# A nanobody against single-stranded DNA-binding protein

An exposed phenylalanine lay on a strand of the target, single-stranded DNA-binding protein, amid a surface rich in arginine and lysine. Several side chains of the starting nanobody gathered around its ring.

Target sequence: MNKVILIGRLCRDPDLKNTTTGKAVATFNLAVDRRFKNKDGQKEADFVPIVVWGKQAEFAGQYLSKGSQIGVSGRLQVRSYDAQDGQRRYVTEVVADEINFISTKPKEGAKRSQQVPDEPMGLDADFHLMANDDDIPF

Starting nanobody: EVQLVESGGGLVQPGRSLTLSCAASGFTVDDELVGWYRQAPGKQRELVAAIDGDRYYYADSVKGRFTISRDNAKNSIYLQMNSLRPEDTALYYCARLAPSYLIGEGVWGQGTQVTVSS

The two are predicted to dock like this:
Amino acid sequence: MNKVILIGRLCRDPDLKNTTTGKAVATFNLAVDRRFKNKDGQKEADFVPIVVWGKQAEFAGQYLSKGSQIGVSGRLQVRSYDAQDGQRRYVTEVVADEINFISTKPKEGAKRSQQVPDEPMGLDADFHLMANDDDIPF
Amino acid sequence: EVQLVESGGGLVQPGRSLTLSCAASGFTVDDELVGWYRQAPGKQRELVAAIDGDRYYYADSVKGRFTISRDNAKNSIYLQMNSLRPEDTALYYCARLAPSYLIGEGVWGQGTQVTVSS
């Protein structure tokens, strides 16, 4: 059993590219907040590398941007490479199976980001983005 | 072209403080996940501190002693290092962090040496 579930915000727009076989891949760092601020009152976060394949990668590249809040369900992958200094290094990343849009703050005129496909209607994103915000989110 | 230029390294006694600076060009530090790596001889490069917006990361070995900050007007990031210890001795690199392929995709330049020794 290998399952990871994360909620966080994109650190920047996804990097979208194609492999040599033509399969789409998107990568980004997801900022996952820790429960408590540090002694200086700063938010602490873990910056988790996320890899998305196929059609979901294309959708991520099209609909996600810096600051988008998403839920990621996937698996932990550890891989290695040989660095320029000859050292073997290990990278831990999450390979996403599913991305759920929680909150996408569009740029000016980007009303289409309100059409997050997996967002439940009765929850939050519409309230947070369009309504008088008092709260309620999930 | 992305460039990162580190400065401020040097030889200091244990318990003292040092501030590292990194001037960035080719991108805006406020828009990216940026941070500091270090590498001691014979050890793997490790992420020491990172900042993205109002979110911070610090390695456990430096929490409470090091502070990352940025100056958006100068497009620069800084690492304030307090209570330095001999184990902080390393070559320090400023970087724009990559999502999955390479440690420190944005590490551009030679780094700046910090040596903590009595």

All structures and binding changes here were computed from a model of each variant's interface, and none was measured. Each trial edited the parent sequence, meaning the best nanobody so far, and was compared with it.

## CDR3 along the target's strands

The first trial made the edit Ala98Leu in CDR3, where alanine had only grazed target Asn29. What Ala98Leu did to predicted binding was strengthen it. The leucine rested against target Arg12, while binder Leu97 gained a backbone hydrogen bond to target Asn29 and binder Pro99 packed against that same asparagine. Binder Asp31 lost its salt bridge to target Lys66. The longer side chain probably helped by covering the arginine's hydrocarbon stem, and it joined the parent sequence.

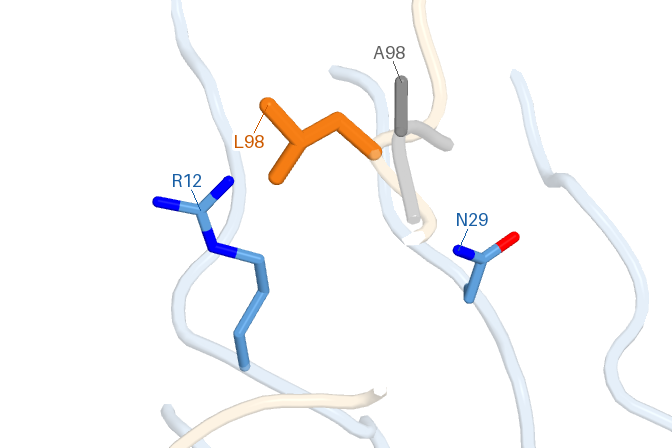
Ala98Leu near target Arg12 and Asn29, with the old side chain gray, the new one orange and target residues blue. In every panel, a dashed line is a polar contact in that particular model; only those that persist from model to model count as bonds in the text.

Pro99Ser replaced a proline that lay against target Thr27, Phe28 and Asn29 and made a backbone hydrogen bond to the threonine. The edit was predicted to be neutral for binding. Serine lost the asparagine contact but hydrogen-bonded to target Thr27 and the backbone of target Phe28. Polar bonds may have offset the lost packing, and the parent sequence kept proline.

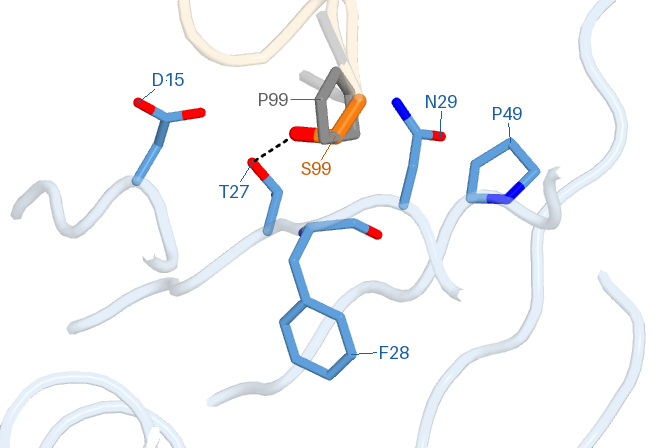
Pro99Ser with target Thr27, Phe28 and Asn29.

## Charged and polar contacts around the loops

The next trial paired Asp31Tyr in CDR1 with Gly104Met in CDR3. The aspartate's backbone had hydrogen-bonded to target Lys66, and the glycine had brushed target Tyr81. The computed effect was neutral. Tyrosine preserved the backbone bond and methionine found no lasting partner, so neither seemed to add much. Neither was kept.

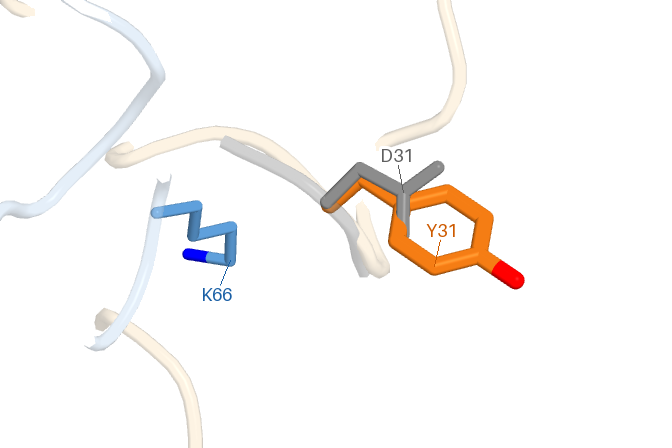
Asp31Tyr beside target Lys66.

Glu32Lys and Glu105Arg reversed two charges together. Binder Glu32 had formed a salt bridge with target Arg12, while binder Glu105 had lightly touched target Tyr81, Ala83 and Arg89. What the pair did to predicted binding was weaken it greatly. The variant could not be placed on the target with confidence and was dropped. Repulsion from the target's arginines was a plausible cause, although neither edit was tested alone.

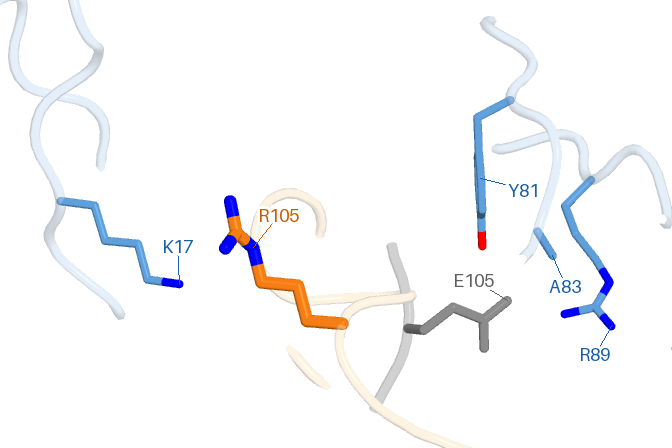
Glu105Arg, laid onto the parent's pose, near target Tyr81, Ala83 and Arg89.

Asp31Tyr was then tried alone, again at the residue whose backbone bonded to target Lys66. It was neutral for modelled binding. The bond persisted and the ring leaned on target Arg12 and Lys66, but binder Tyr101 lost contact with target Arg79. These changes may have cancelled out, and the parent sequence stood.

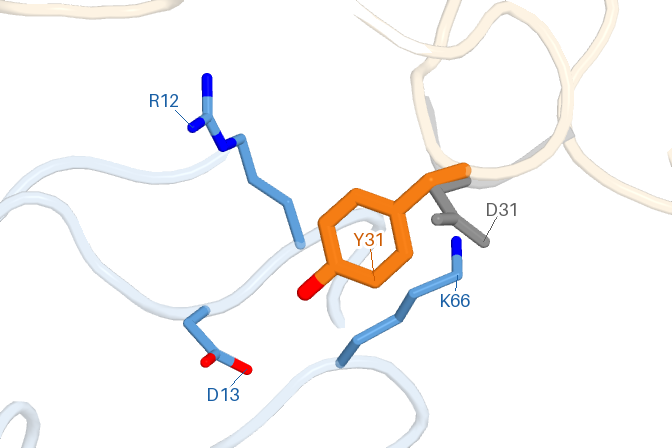
Asp31Tyr with target Arg12, Asp13 and Lys66.

Arg55Lys in CDR2 came with Ser100Arg in CDR3. Binder Arg55 had packed against target Asp33, Ala45 and Phe47 and formed a salt bridge with that aspartate, despite the nearby positive charges of target Arg9 and Lys43. The serine's backbone had bonded to target Arg79. The predicted effect was strongly unfavorable for binding. No reliable pose emerged, and the pair was discarded. Lysine may have been a poor substitute for arginine's broad tip, or the new arginine may have been repelled by the target's; the trial could not separate these possibilities.

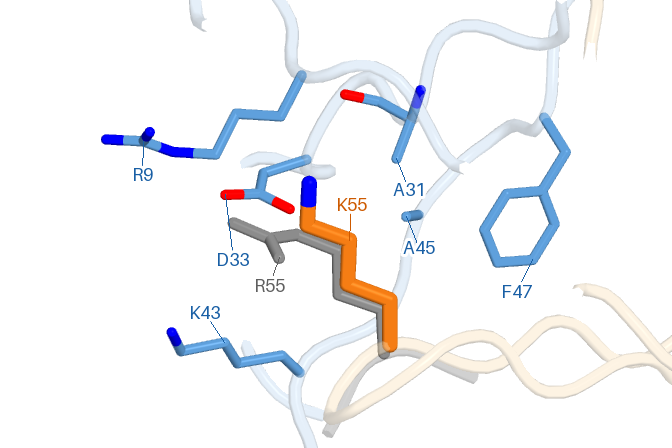
Arg55Lys, laid onto the parent's pose, near target Asp33, Ala45 and Phe47.

## CDR1 and CDR2 around target Phe47 and Lys66

Leu33Phe changed a CDR1 leucine nestled against target Cys11, Asn29 and Phe47. What this edit did to computed binding was weaken it sharply. The ring still touched the asparagine and phenylalanine but lost the cysteine. Binder Asp31 also lost its bond to target Lys66, and binder Asp54 its packing against target Lys43. Although some contacts formed elsewhere, the bulky ring probably unsettled the loops, and leucine stayed.

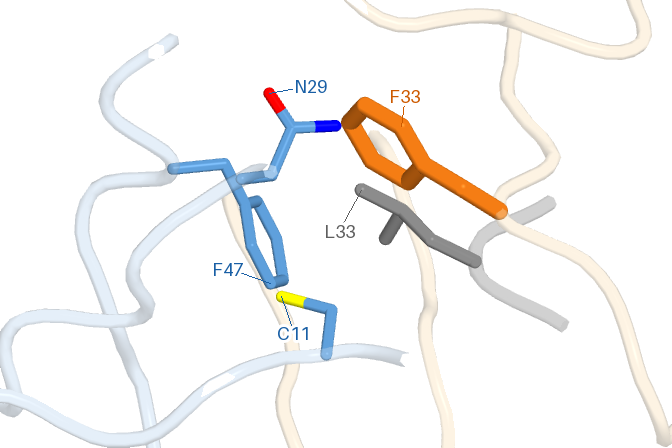
Leu33Phe against target Cys11, Asn29 and Phe47.

Leu33Val shortened the side chain facing those same three target residues. It was predicted to be neutral for binding. Valine held on to target Cys11 and Phe47 but not Asn29, and binder Leu97 now also reached the phenylalanine. A smaller aliphatic group apparently sufficed, but the edit was not carried forward.

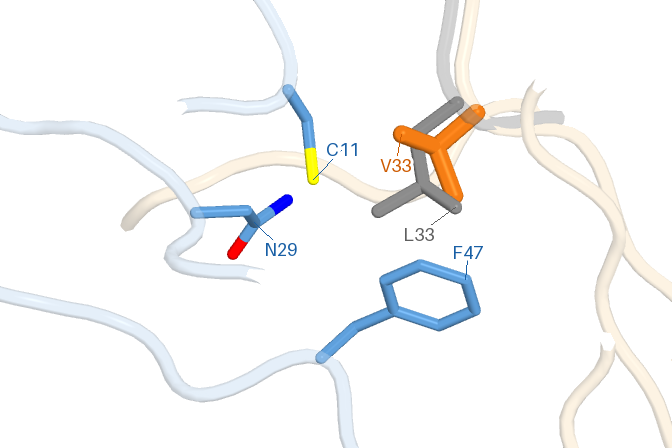
Leu33Val against target Cys11, Asn29 and Phe47.

Asp31Gln returned to the residue with the backbone bond to target Lys66. The modelled effect on binding was neutral. Glutamine lost that bond and only skimmed target Cys11 and Lys66. Together with the tyrosine trials, this suggested that the position contributed little. Aspartate remained.

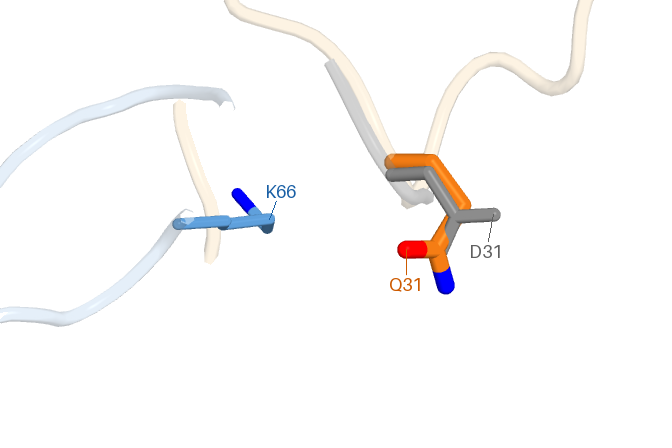
Asp31Gln beside target Lys66.

Asp52Trp replaced a CDR2 aspartate that lay against target Cys11 and Phe47. What Asp52Trp did to predicted binding was strengthen it. Tryptophan spread across target Arg9, Leu10, Cys11, Ala31 and Phe47 and hydrogen-bonded to the cysteine's backbone. Binder Asp31 regained its salt bridge, while binder Arg55 left the phenylalanine. This largely nonpolar patch likely suited a broad ring with a hydrogen-bond donor better than a carboxylate, which is costly to bury. The edit entered the parent sequence.

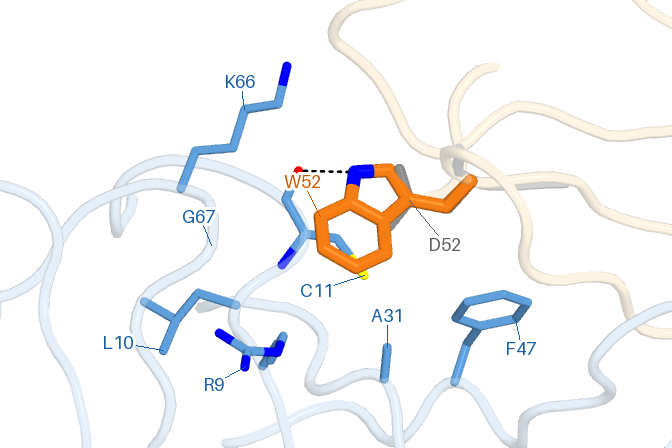
Asp52Trp among target Arg9, Leu10, Cys11, Ala31 and Phe47.

## Near target Asn29 and Asp15

Leu97Ile altered a CDR3 residue whose backbone bonded to target Asn29. The edit was neutral for computed binding. Isoleucine made the same bond, presumably because a main-chain contact depended little on side-chain branching. The parent sequence was unchanged.

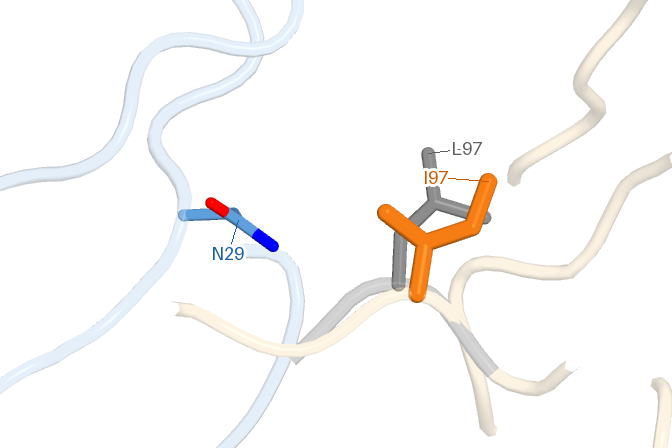
Leu97Ile beside target Asn29.

The following trial combined Leu97Ile with Ile103His, also in CDR3. The leucine had bonded to target Asn29, and binder Ile103 had rested on target Lys17. The predicted effect was favorable for binding. Binder Ile97 kept the backbone bond, while histidine packed against target Asp15 and hydrogen-bonded to it. Binder Leu102 traded target Val25 for Asp15 and Thr27, and binder Ser100 gained a hydrogen bond to target Arg79. Since Leu97Ile alone had changed little, the histidine's polar pairing was the likelier cause, though the edits may have cooperated. Both were carried forward.

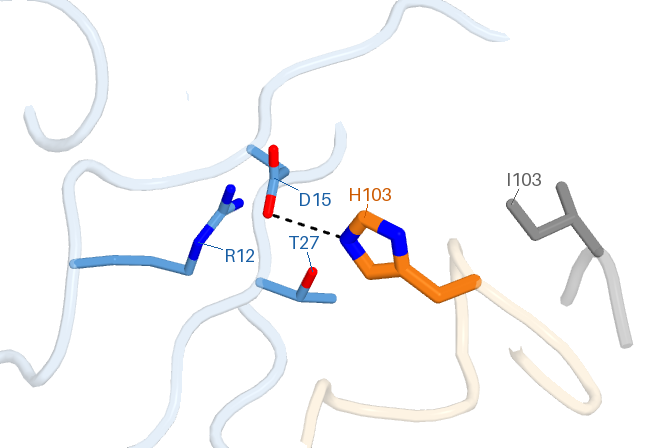
Ile103His near target Arg12, Asp15 and Thr27, with the old binder laid onto the new pose.

Leu33His revisited the leucine touching target Cys11, Asn29 and Phe47. What it did to modelled binding was weaken it. Histidine packed against the cysteine and phenylalanine and hydrogen-bonded to the asparagine, but binder Pro99 lost contact with target Pro49. As with Leu33Phe, a flat ring seemed to fit less well than a branched aliphatic group, and leucine was retained.

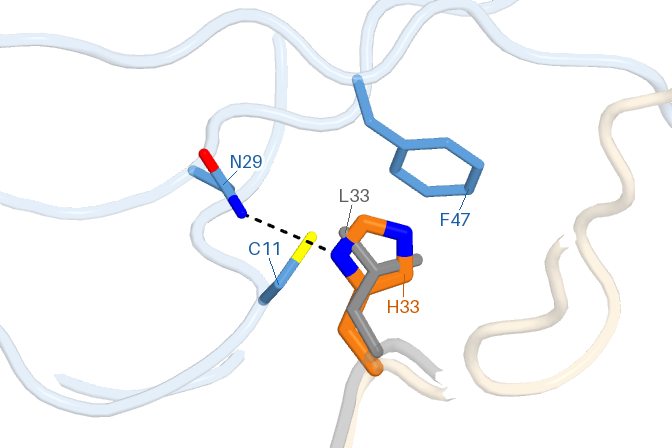
Leu33His against target Cys11, Asn29 and Phe47.

## CDR2 beside target Lys43

Asp54Glu lengthened a residue that packed against target Lys43 and formed a salt bridge with it. The edit was predicted to be neutral for binding. Glutamate made only glancing contact with the lysine, suggesting that the bridge was worth little. It was not kept.

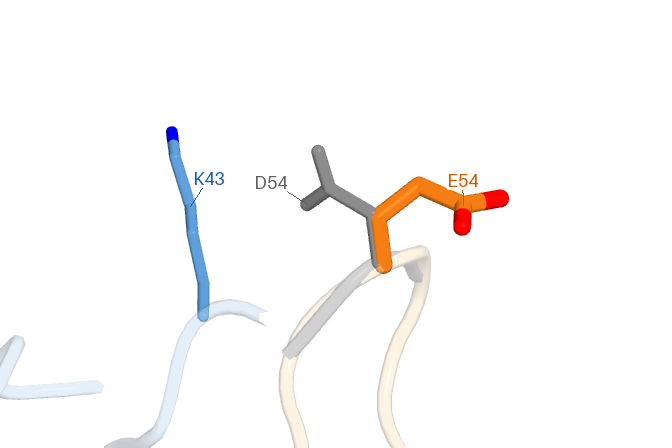
Asp54Glu beside target Lys43.

Asp54Gly removed the side chain paired with target Lys43 altogether. The computed effect was again neutral. Glycine scarcely reached the lysine, supporting the inference that this pairing was dispensable, perhaps because water competed for both charges. The parent sequence kept aspartate.

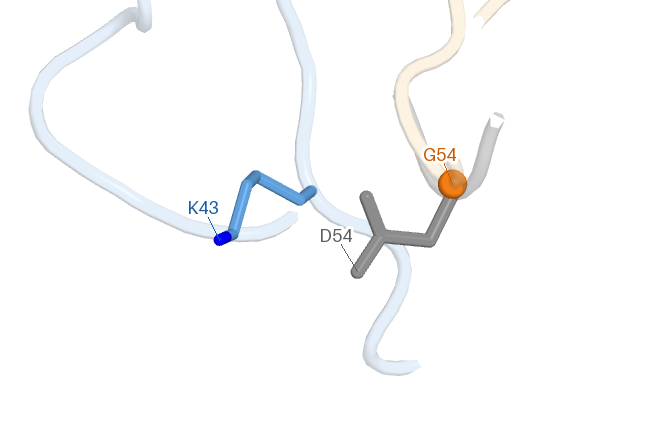
Asp54Gly beside target Lys43.

## The whole interface

The best design carried Asp52Trp, Leu97Ile, Ala98Leu and Ile103His, and its predicted binding was far better than that of the starting nanobody.

Final sequence: EVQLVESGGGLVQPGRSLTLSCAASGFTVDDELVGWYRQAPGKQRELVAAIWGDRYYYADSVKGRFTISRDNAKNSIYLQMNSLRPEDTALYYCARILPSYLHGEGVWGQGTQVTVSS

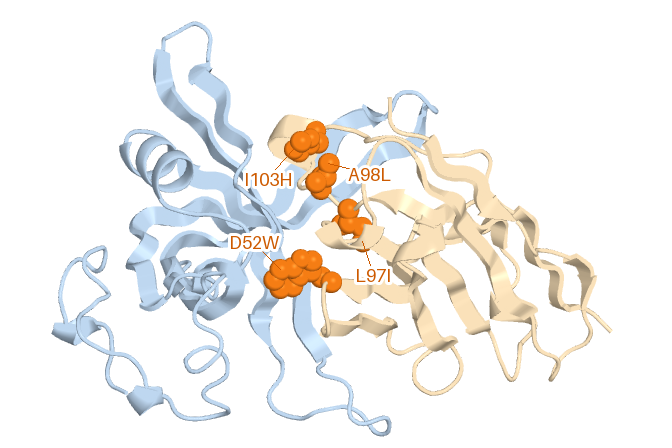
The final complex, with the target pale blue, the binder pale orange and side chains that differ from the start as orange spheres.

The predictions favored a binder that covered the patch around target Cys11 and Phe47, with tryptophan at binder position 52 and leucine or valine at 33. In CDR3 they favored leucine at 98 against target Arg12 and, alongside isoleucine at 97, a hydrogen-bonding histidine at 103 facing target Asp15. Binder positions 31, 54, 99 and 104 tolerated the substitutions tried. The predictions argued against phenylalanine or histidine at 33, and against the pairs Glu32Lys with Glu105Arg and Arg55Lys with Ser100Arg, both of which brought more positive charge toward an already basic surface.